Editing a nanobody against an MmcQ/YjbR family DNA-binding protein

The target is an MmcQ/YjbR family DNA-binding protein from Actinomycetes.

Target sequence: MDEQQLQQVAHDTATALPGVTFEHRTNPNWETYKVAGKVFLLMTDLPGHAVVTVKADPRDAVALREQYEEISAGYHTDKRHWVSAAAGPGIDDTLIRGLVTDSYGLVVDKLPKTARPTTTPSDTGRTS

Starting nanobody, numbered sequentially along the chain: EVQLVESGGGLVQAGGSLRLSCVASGIDLYDSILAWYRQPPGNERDWVATIGDWGMDYADSVKGRFTVSRDNAKNTLYLQMNSLEPEDTATYYCWDIDDDIWGQGTLVTVSS

A model of the two together, with the target as the first chain:
């Protein structure tokens, strides 16, 4: 997966999720993706190459960094709950879509029920 | 509303020290990942330091000179800046990464 594919897959995945807004920041040069005002995806090329930065459960973050050379601790963010993915042969579209979707889910799960996007079927008649 | 307000900037001689404060309201600092950035005149914002629940990280250019810390009881983030150099001249911003909220900045001017 090359750098353009990396950022395009992350962008397309994020913007297809319910309730997502994003913003280009000309200073610093970050792209920031939010749900209910909370960030779940950051993109930049500030380290001299494109990186996609997402939240992960700390155990998954450790496992991802151990399994993939292209995945490192979050670039200029929290090193425990965030990971950064760079372009390279070890990553593909499916992995990047999963990382973005999982980050979104972690953020949504921490929202008050009333603030969650409508794609969570909290009122769909499934009895608990 | 979540709000971040920086203070403590000013004019200082090279080799001097300043402590910046960033007071957060509407969020609990314990749950937030906070960063300091700086924007030198005519340049883009550069990362300085990040603090989370379990630790901190620093840009190479400030390691050993700057210390980020927080006081949860006061809901305040600090940046202790020692051995200041003219290259440290910038507007300093705090950023709540989780909430994507920036402060308005505090100017630090280091004269030779």
């Amino acid at each position: 997966m090359d750098e353009q594919q990396l950022q395009q897959v992350a962008h397309d995945t994020a913007t297809a999720l319910p309730g997502v807004t994003f913003e280009h920041r000309t200073n610093p040069n970050w792209e920031t993706y939010k749900v209910a005002g909370k960030v779940f995806l950051l993109m930049t090329d500030l380290p001299g190459h494109a990186v996609v930065t997402v939240k992960a459960d700390p155990r998954d973050a450790v496992a991802l960094r151990e399994q993939y050379e292209e995945i490192s601790a979050g670039y200029h963010t929290d090193k425990r709950h965030w990971v950064s993915a760079a372009a390279g042969p070890g990553i593909d579209d499916t992995l990047i879509r999963g990382l973005v979707t999982d980050s979104y889910g972690l953020v949504v799960d921490k929202l008050p029920k009333t603030a969650r996007p409508t794609t969570t079927p909290s009122d769909t008649g499934r009895t608990s | 509303e979540v709000q971040l307000v920086e203070s403590g900037g000013g004019l200082v001689q090279a080799g001097g020290s300043l402590r910046l404060s960033c007071v957060a309201s509407g969020i609990d600092l314990y749950d937030s990942i906070l960063a300091w950035y700086r924007q030198p005149p005519g340049n883009e914002r550069d990362w300085v330091a990040t603090i989370g629940d379990w630790g901190m990280d620093y840009a190479d250019s400030v390691k050993g000179r700057f210390t980020v810390s927080r006081d949860n009881a006061k809901n305040t983030l600090y940046l202790q800046m020692n051995s200041l150099e003219p290259e440290d001249t910038a507007t300093y911003y705090c950023w709540d990464i989780d909430d994507d909220i920036w402060g308005q900045g505090t100017l630090v001017t280091v004269s030779s």

None of these binders has been made or tested, so every structure and binding effect here is a prediction.

Following I33P, D99Y and D100R, the nanobody is predicted to bind far less tightly than the starting design, which remains the incumbent. Originally, its Ile33 in CDR1 rests on target Asp78 and Trp82. In CDR3, its Asp99 pairs with target Lys38, and its Asp100 forms salt bridges with target Arg25 and Lys34. The variant has no reliable pose. An arginine facing those positive charges is a likely problem, but the three edits cannot be separated.

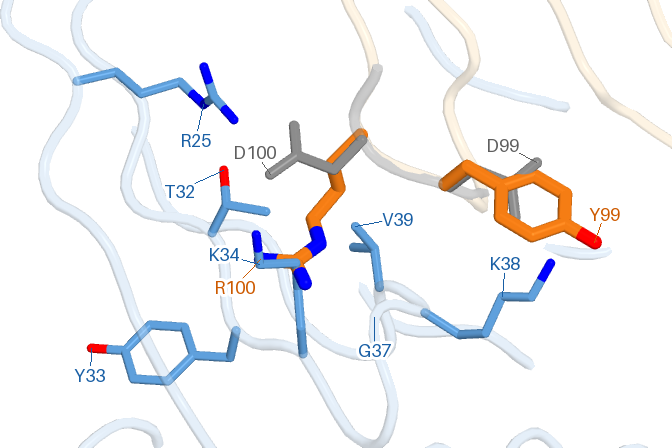
D100R and D99Y overlaid on the incumbent's pose near target Arg25, Lys34 and Lys38, with old side chains gray, new ones orange and target residues blue. The close-ups each come from a single predicted structure, whose polar contacts are dashed; the text goes by what most predictions agree on, which may be fewer bonds.

The variant with T50S, W54L and D98L is a weaker predicted binder than the incumbent. In CDR2, Ser50 keeps the hydrogen bond to the target's His76 backbone but loses contact with Thr77, while Leu54 still touches target Arg80 but gives up the hydrogen bond and packing with Asp78. In CDR3, Leu98 keeps the backbone bond to target Val39 and trades a salt bridge with Lys55 for contact with Trp82. Apparently that hydrophobic gain does not cover the losses.

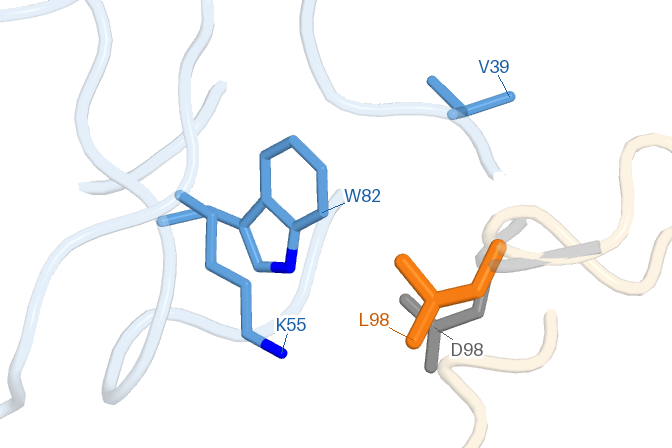
D98L beside target Val39, Lys55 and Trp82.

With W54L, I97R and D98E, the binder is a weaker hit than the incumbent in the predictions. Its Leu54 again loses target Asp78. Arg97 keeps isoleucine's contact with target Thr77, adds a hydrogen bond to it and reaches Trp82, while Glu98 preserves the links to target Val39 and Lys55. Binder Asp100 also slips off target Thr32. New contacts at one position evidently don't guarantee a better interface overall.

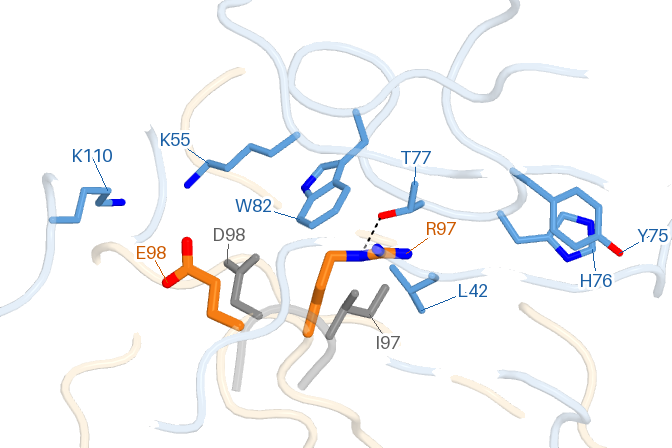
I97R and D98E with target Lys55, Thr77 and Trp82.

Next is D100E alone, and predicted affinity worsens sharply. The binder's aspartate lies against target Thr32 and Val39 while bridging to Arg25 and Lys34; with glutamate, the complex cannot be modelled with confidence. Since the charge is unchanged, the likely issue is reach: an extra methylene may push the carboxylate out of position.

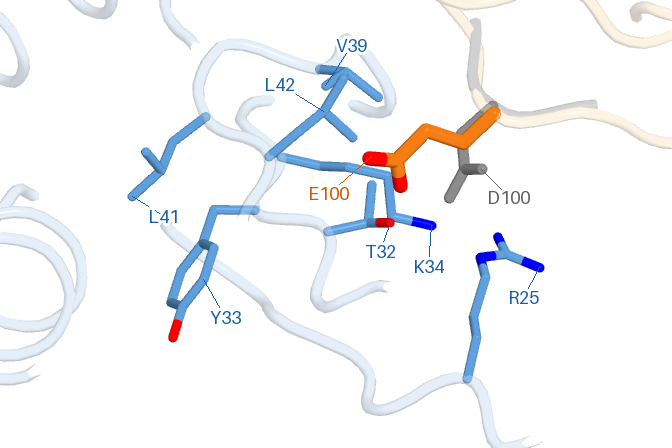
D100E overlaid on the incumbent's pose, among target Arg25, Thr32, Lys34 and Val39.

Combining G52L, I97A and D100S badly hurts predicted binding. In the incumbent, Gly52 only grazes target Asp78 and Ile97 leans on target Thr77. No dependable pose emerges for the variant. Serine cannot replace the salt bridges of binder Asp100, though added bulk at 52 and lost bulk at 97 could also contribute.

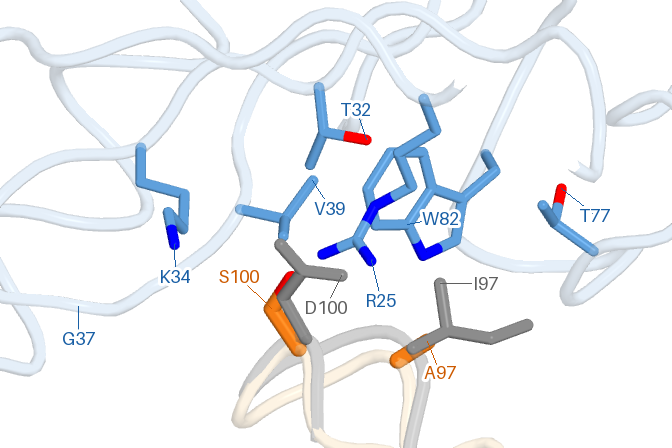
D100S and I97A on the incumbent's pose, with target Arg25, Lys34, Thr77 and Trp82.

Following T50S alone, the nanobody is expected to bind less tightly. Its Thr50 hydrogen-bonds to the target's His76 backbone and sits against Thr77, whereas serine here only brushes Thr77 and Asp78. Binder Tyr37 picks up target His76, but the binder loses its Ile33 contact with Trp82, its Arg45 backbone bond to Asn27 and its Asp57 salt bridge to Lys79. Both Ser50 variants lose packing on target Thr77, suggesting that threonine's methyl helps seat this region.

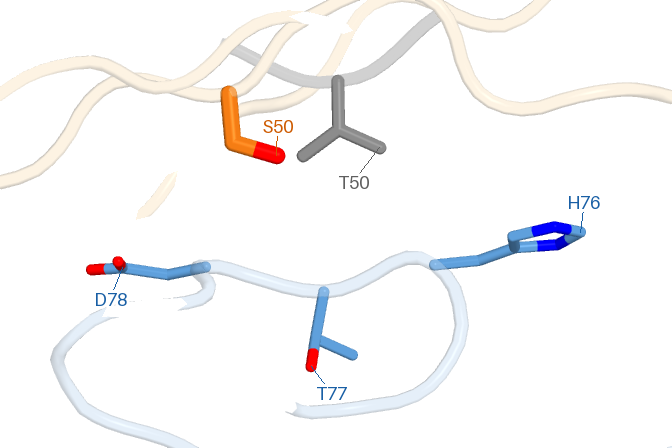
T50S next to target His76, Thr77 and Asp78.

As a variant of the incumbent, D57A with D100E is a far weaker predicted binder. Alanine removes the CDR2 carboxylate that pairs with target Lys79, and there is no trustworthy pose to inspect. D100E does comparable damage alone, so this says little about position 57.

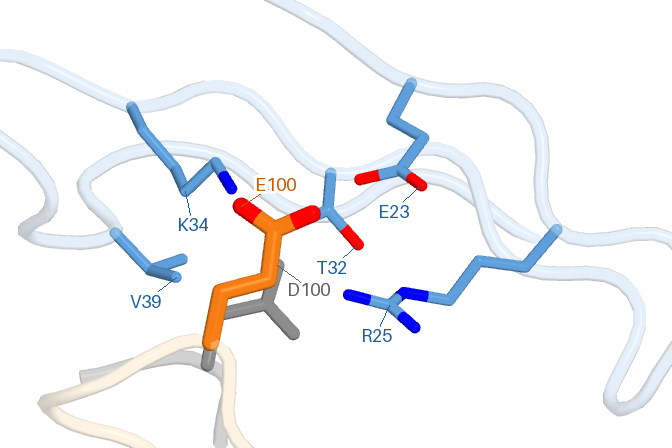
D100E placed on the incumbent's pose near target Glu23, Arg25 and Lys34.

The binder with D100H comes out as a far weaker predicted hit, with no settled placement on the target. Histidine is bulkier than aspartate and mostly neutral, so it probably cannot satisfy target Arg25 and Lys34, despite its ability to hydrogen-bond.

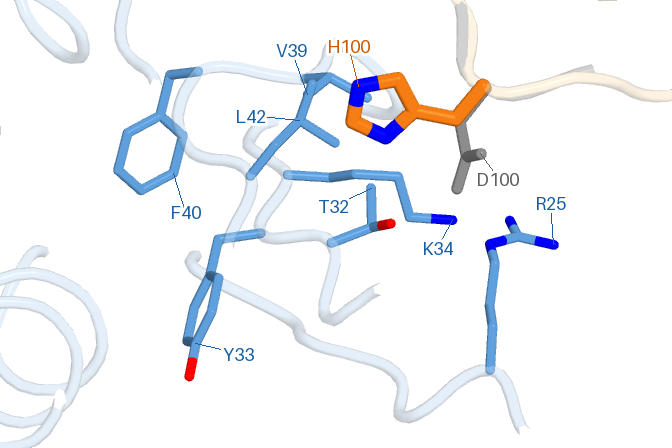
D100H superposed on the incumbent's pose, with target Arg25, Thr32 and Lys34.

For D100K, computed affinity falls steeply and the pose is unreliable. Binder Asp100 lies near the like charge of target Glu23, so a lysine might look attractive on paper. The result suggests that target Arg25 and Lys34 matter more in setting which charge belongs here.

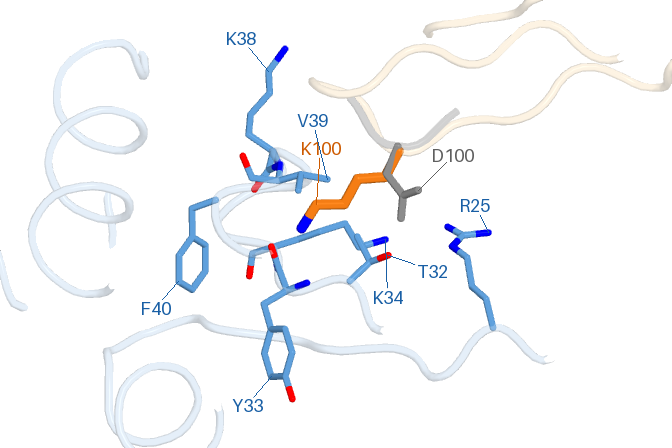
D100K on the incumbent's pose beside target Arg25, Lys34 and Lys38.

The D57N and D100N pair greatly hurts predicted binding. Each edit keeps roughly the shape of aspartate while removing its charge, opposite target Lys79 in the first case and Arg25 and Lys34 in the second. Lost salt bridges are a reasonable explanation, although the model is too uncertain to show new contacts.

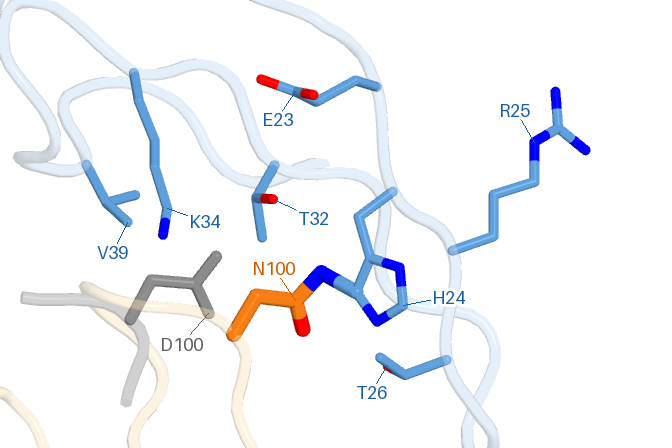
D100N with target Glu23, Arg25, Thr32 and Lys34.

Following G52A and D100Y, binding is predicted to be much looser, and no convincing pose is found. Alanine adds a methyl where the binder's glycine hardly meets target Asp78. Tyrosine puts a large neutral ring in place of the carboxylate serving target Arg25 and Lys34, which makes it the likelier culprit given the single edits at 100.

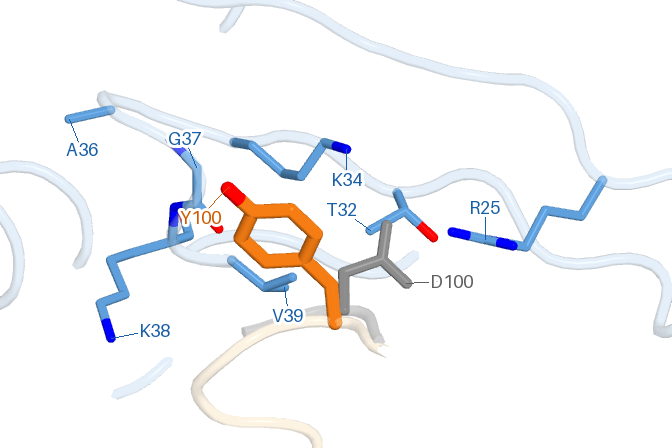
D100Y overlaid on the incumbent's pose near target Arg25, Lys34 and Val39.

The variant carrying D98I and D99E is a far weaker binder by prediction. It lacks a credible pose even though binder Asp100 is intact. Isoleucine cannot keep the salt bridge to target Lys55, and its branching might disturb the backbone pairing with Val39. Glutamate lengthens the side chain facing target Lys38. Either edit, or both, could be responsible.

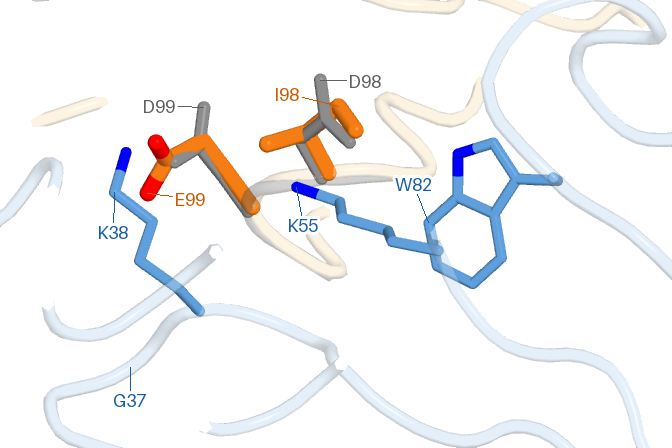
D98I and D99E on the incumbent's pose, with target Gly37, Lys38, Lys55 and Trp82.

With I33R, G52P and D100E, the binder is a much weaker predicted hit whose position on the target is unresolved. Arginine replaces a hydrophobic contact with target Trp82, and proline constrains the CDR2 backbone. Neither can be judged here, because D100E alone is enough for a loss this large.

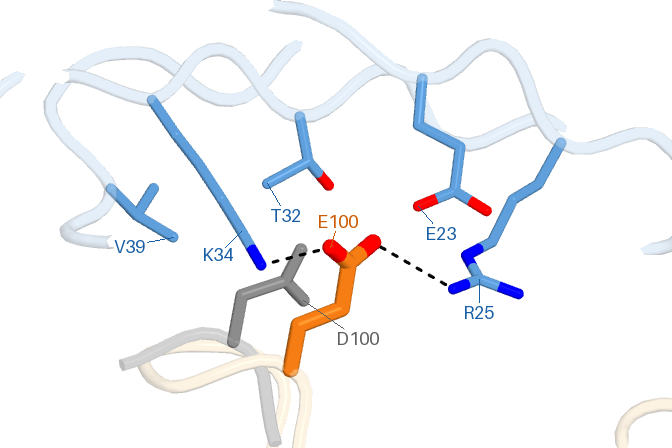
D100E among target Glu23, Arg25, Thr32, Lys34 and Val39.

Next come I33R and D57N, and predicted affinity worsens. Binder Arg33 still touches target Asp78, but loses Trp82 and brings a positive charge near Lys55. Binder Asn57 gives up the salt bridge to target Lys79 and scarcely reaches it. Both edits plausibly make the nanobody a poorer match for these lysines.

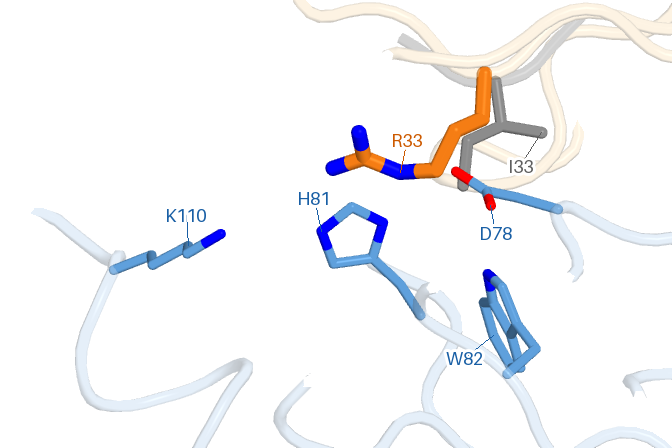
I33R near target Asp78, His81 and Trp82.

Together, W54F, W95F and D98Q help predicted binding, and this variant becomes the incumbent. Its Phe54 stays on target Arg80 but lets go of Asp78. In CDR3, Phe95 settles against target Trp30, where the tryptophan only skimmed Leu42. Gln98 keeps the backbone pairing with target Val39, adds a hydrogen bond to that backbone, and replaces the Lys55 salt bridge with a hydrogen bond. Binder Asp100 loses its packing on target Thr32. No single edit can take the credit.

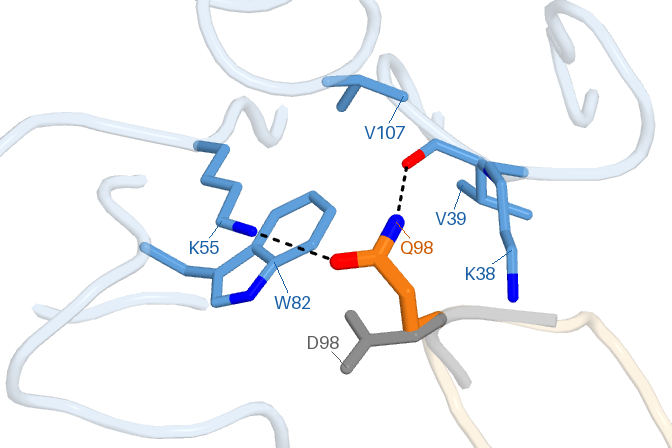
D98Q with target Lys38, Val39 and Lys55.

Following F95W and D99W, the nanobody is predicted to bind more tightly still. This is the new incumbent, retaining Phe54 and Gln98. The restored Trp95 now lies against both Trp30 and Leu42 of the target, and Trp99 exchanges the salt bridge with target Lys38 for packing on Gly37 and Lys38. A broad ring may suit the flat surface of a glycine and the aliphatic stem of a lysine.

Elsewhere, binder Tyr37 switches from packing against target Trp30 to hydrogen-bonding with it, Ile33 reaches target Thr77, and Arg45 bonds to the target's Asn27 backbone. Binder Gln98 loses its side-chain hydrogen bonds. With two edits and this much rearrangement, the gain belongs to the pair.

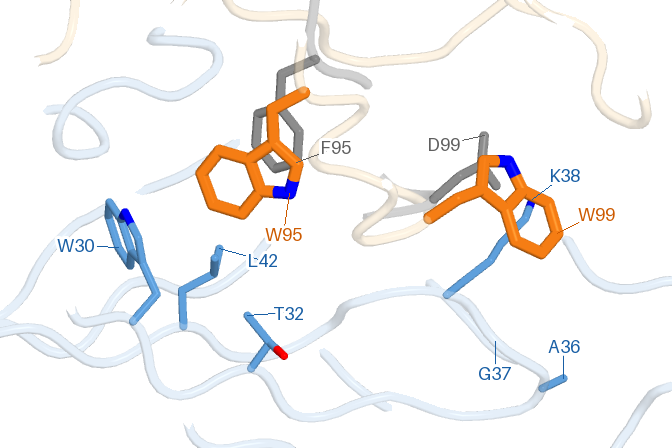
D99W and F95W with target Trp30, Gly37, Lys38 and Leu42.

As a variant of the incumbent, Q98D is predicted to be about equally effective, so Gln98 stays. Aspartate recovers the salt bridge to target Lys55, and binder Phe54 gains contact with target Asp78 and Lys79, while binder Ile97 loses target Leu42. Both residues at 98 keep the backbone bond to target Val39, which may matter more than the charge.

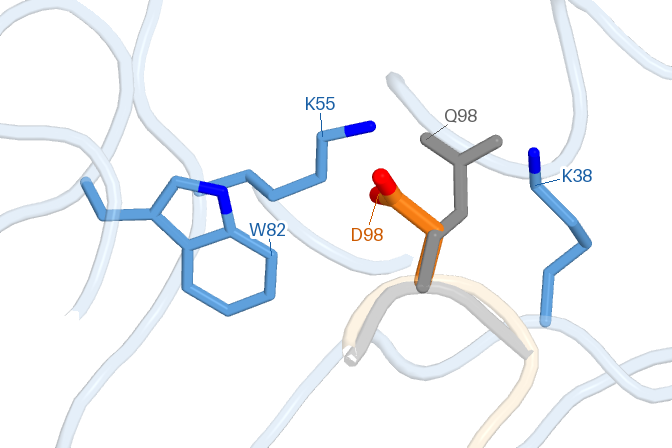
Q98D beside target Lys38, Lys55 and Trp82.

The binder with D100N alone is a far weaker predicted hit and has no reliable pose. In the incumbent, Asp100 forms salt bridges with target Arg25 and Lys34, hydrogen-bonds to Thr32, and bonds to Arg25 through its own backbone. Asparagine is nearly the same size, so this is good evidence that the charge itself is needed.

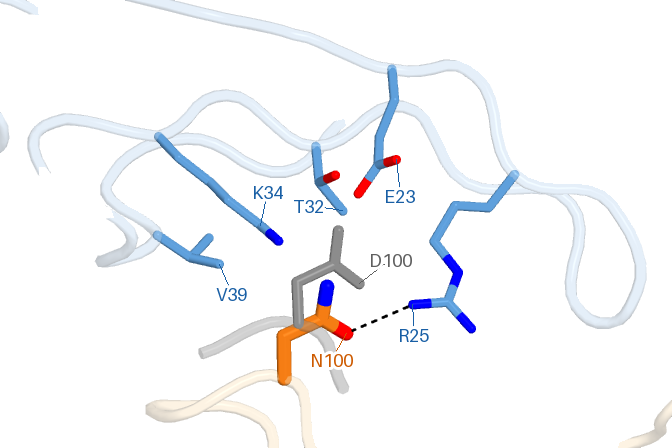
D100N among target Glu23, Arg25, Thr32 and Lys34.

For F54G, predicted affinity improves, and the edit is carried forward. The binder gives up the ring's contact with target Arg80, and the Gly54 backbone hydrogen-bonds to target Asp78. Neighbouring binder Asp53 now makes its own backbone bond to target Asp78, forms a salt bridge with Arg80 and rests on His81. Removing the side chain probably gives the loop the room or flexibility to sit closer.

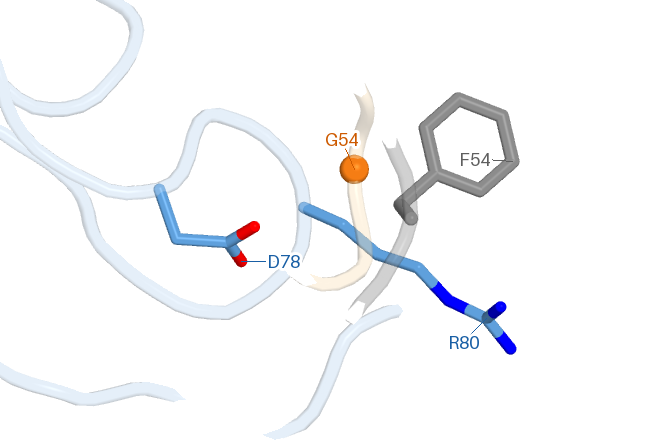
F54G with target Asp78 and Arg80.

That variant is the best overall. It differs from the start by W54G, D98Q and D99W, is predicted to bind far better, and has a confidently modelled interface.

Final sequence: EVQLVESGGGLVQAGGSLRLSCVASGIDLYDSILAWYRQPPGNERDWVATIGDGGMDYADSVKGRFTVSRDNAKNTLYLQMNSLEPEDTATYYCWDIQWDIWGQGTLVTVSS

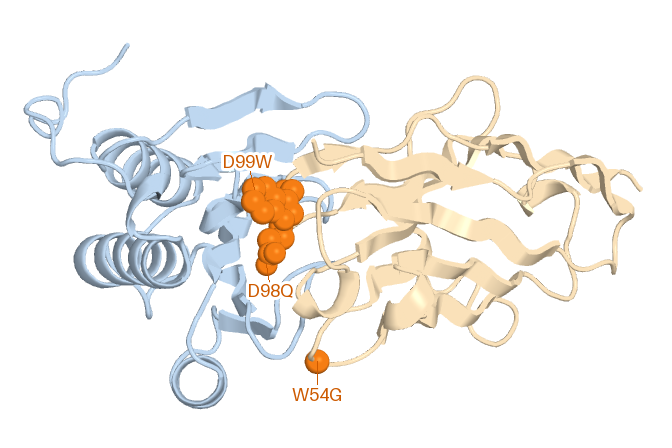
The whole final complex, with the target pale blue, the binder pale orange and the side chains that differ from the start as orange spheres.

The predictions favor, above all, aspartate at binder position 100, facing target Arg25, Thr32 and Lys34. Both its length and its charge appear necessary, since even glutamate and asparagine are very costly. The rest of CDR3 does well with Trp95 on target Trp30 and Leu42, Ile97 on target Leu42 and Thr77, and Trp99 over target Gly37 and Lys38, though none of these is tested in isolation. Position 98 pairs with the target's Val39 backbone and accepts glutamine or aspartate about equally.

Against the target loop from His76 to His81, the predictions favor binder Thr50 over serine and Gly54 over phenylalanine, with Asp53 and Asp57 meeting target Arg80 and Lys79. Binder Ile33 supplies a hydrophobic contact with target Trp82. The framework takes part too: Tyr37, Gln39, Arg45 and Trp102 gather around target Asn27 and Pro28, and Trp47 lies on target His76, although no variant edits them.

The main things to avoid are any replacement of binder Asp100 and trimming Thr50 to serine. Arginine at 33 or 97, a neutral residue at 57, and leucine or isoleucine at 98 also appear only in variants with weaker predicted binding, but always alongside other edits, so treat those as softer warnings.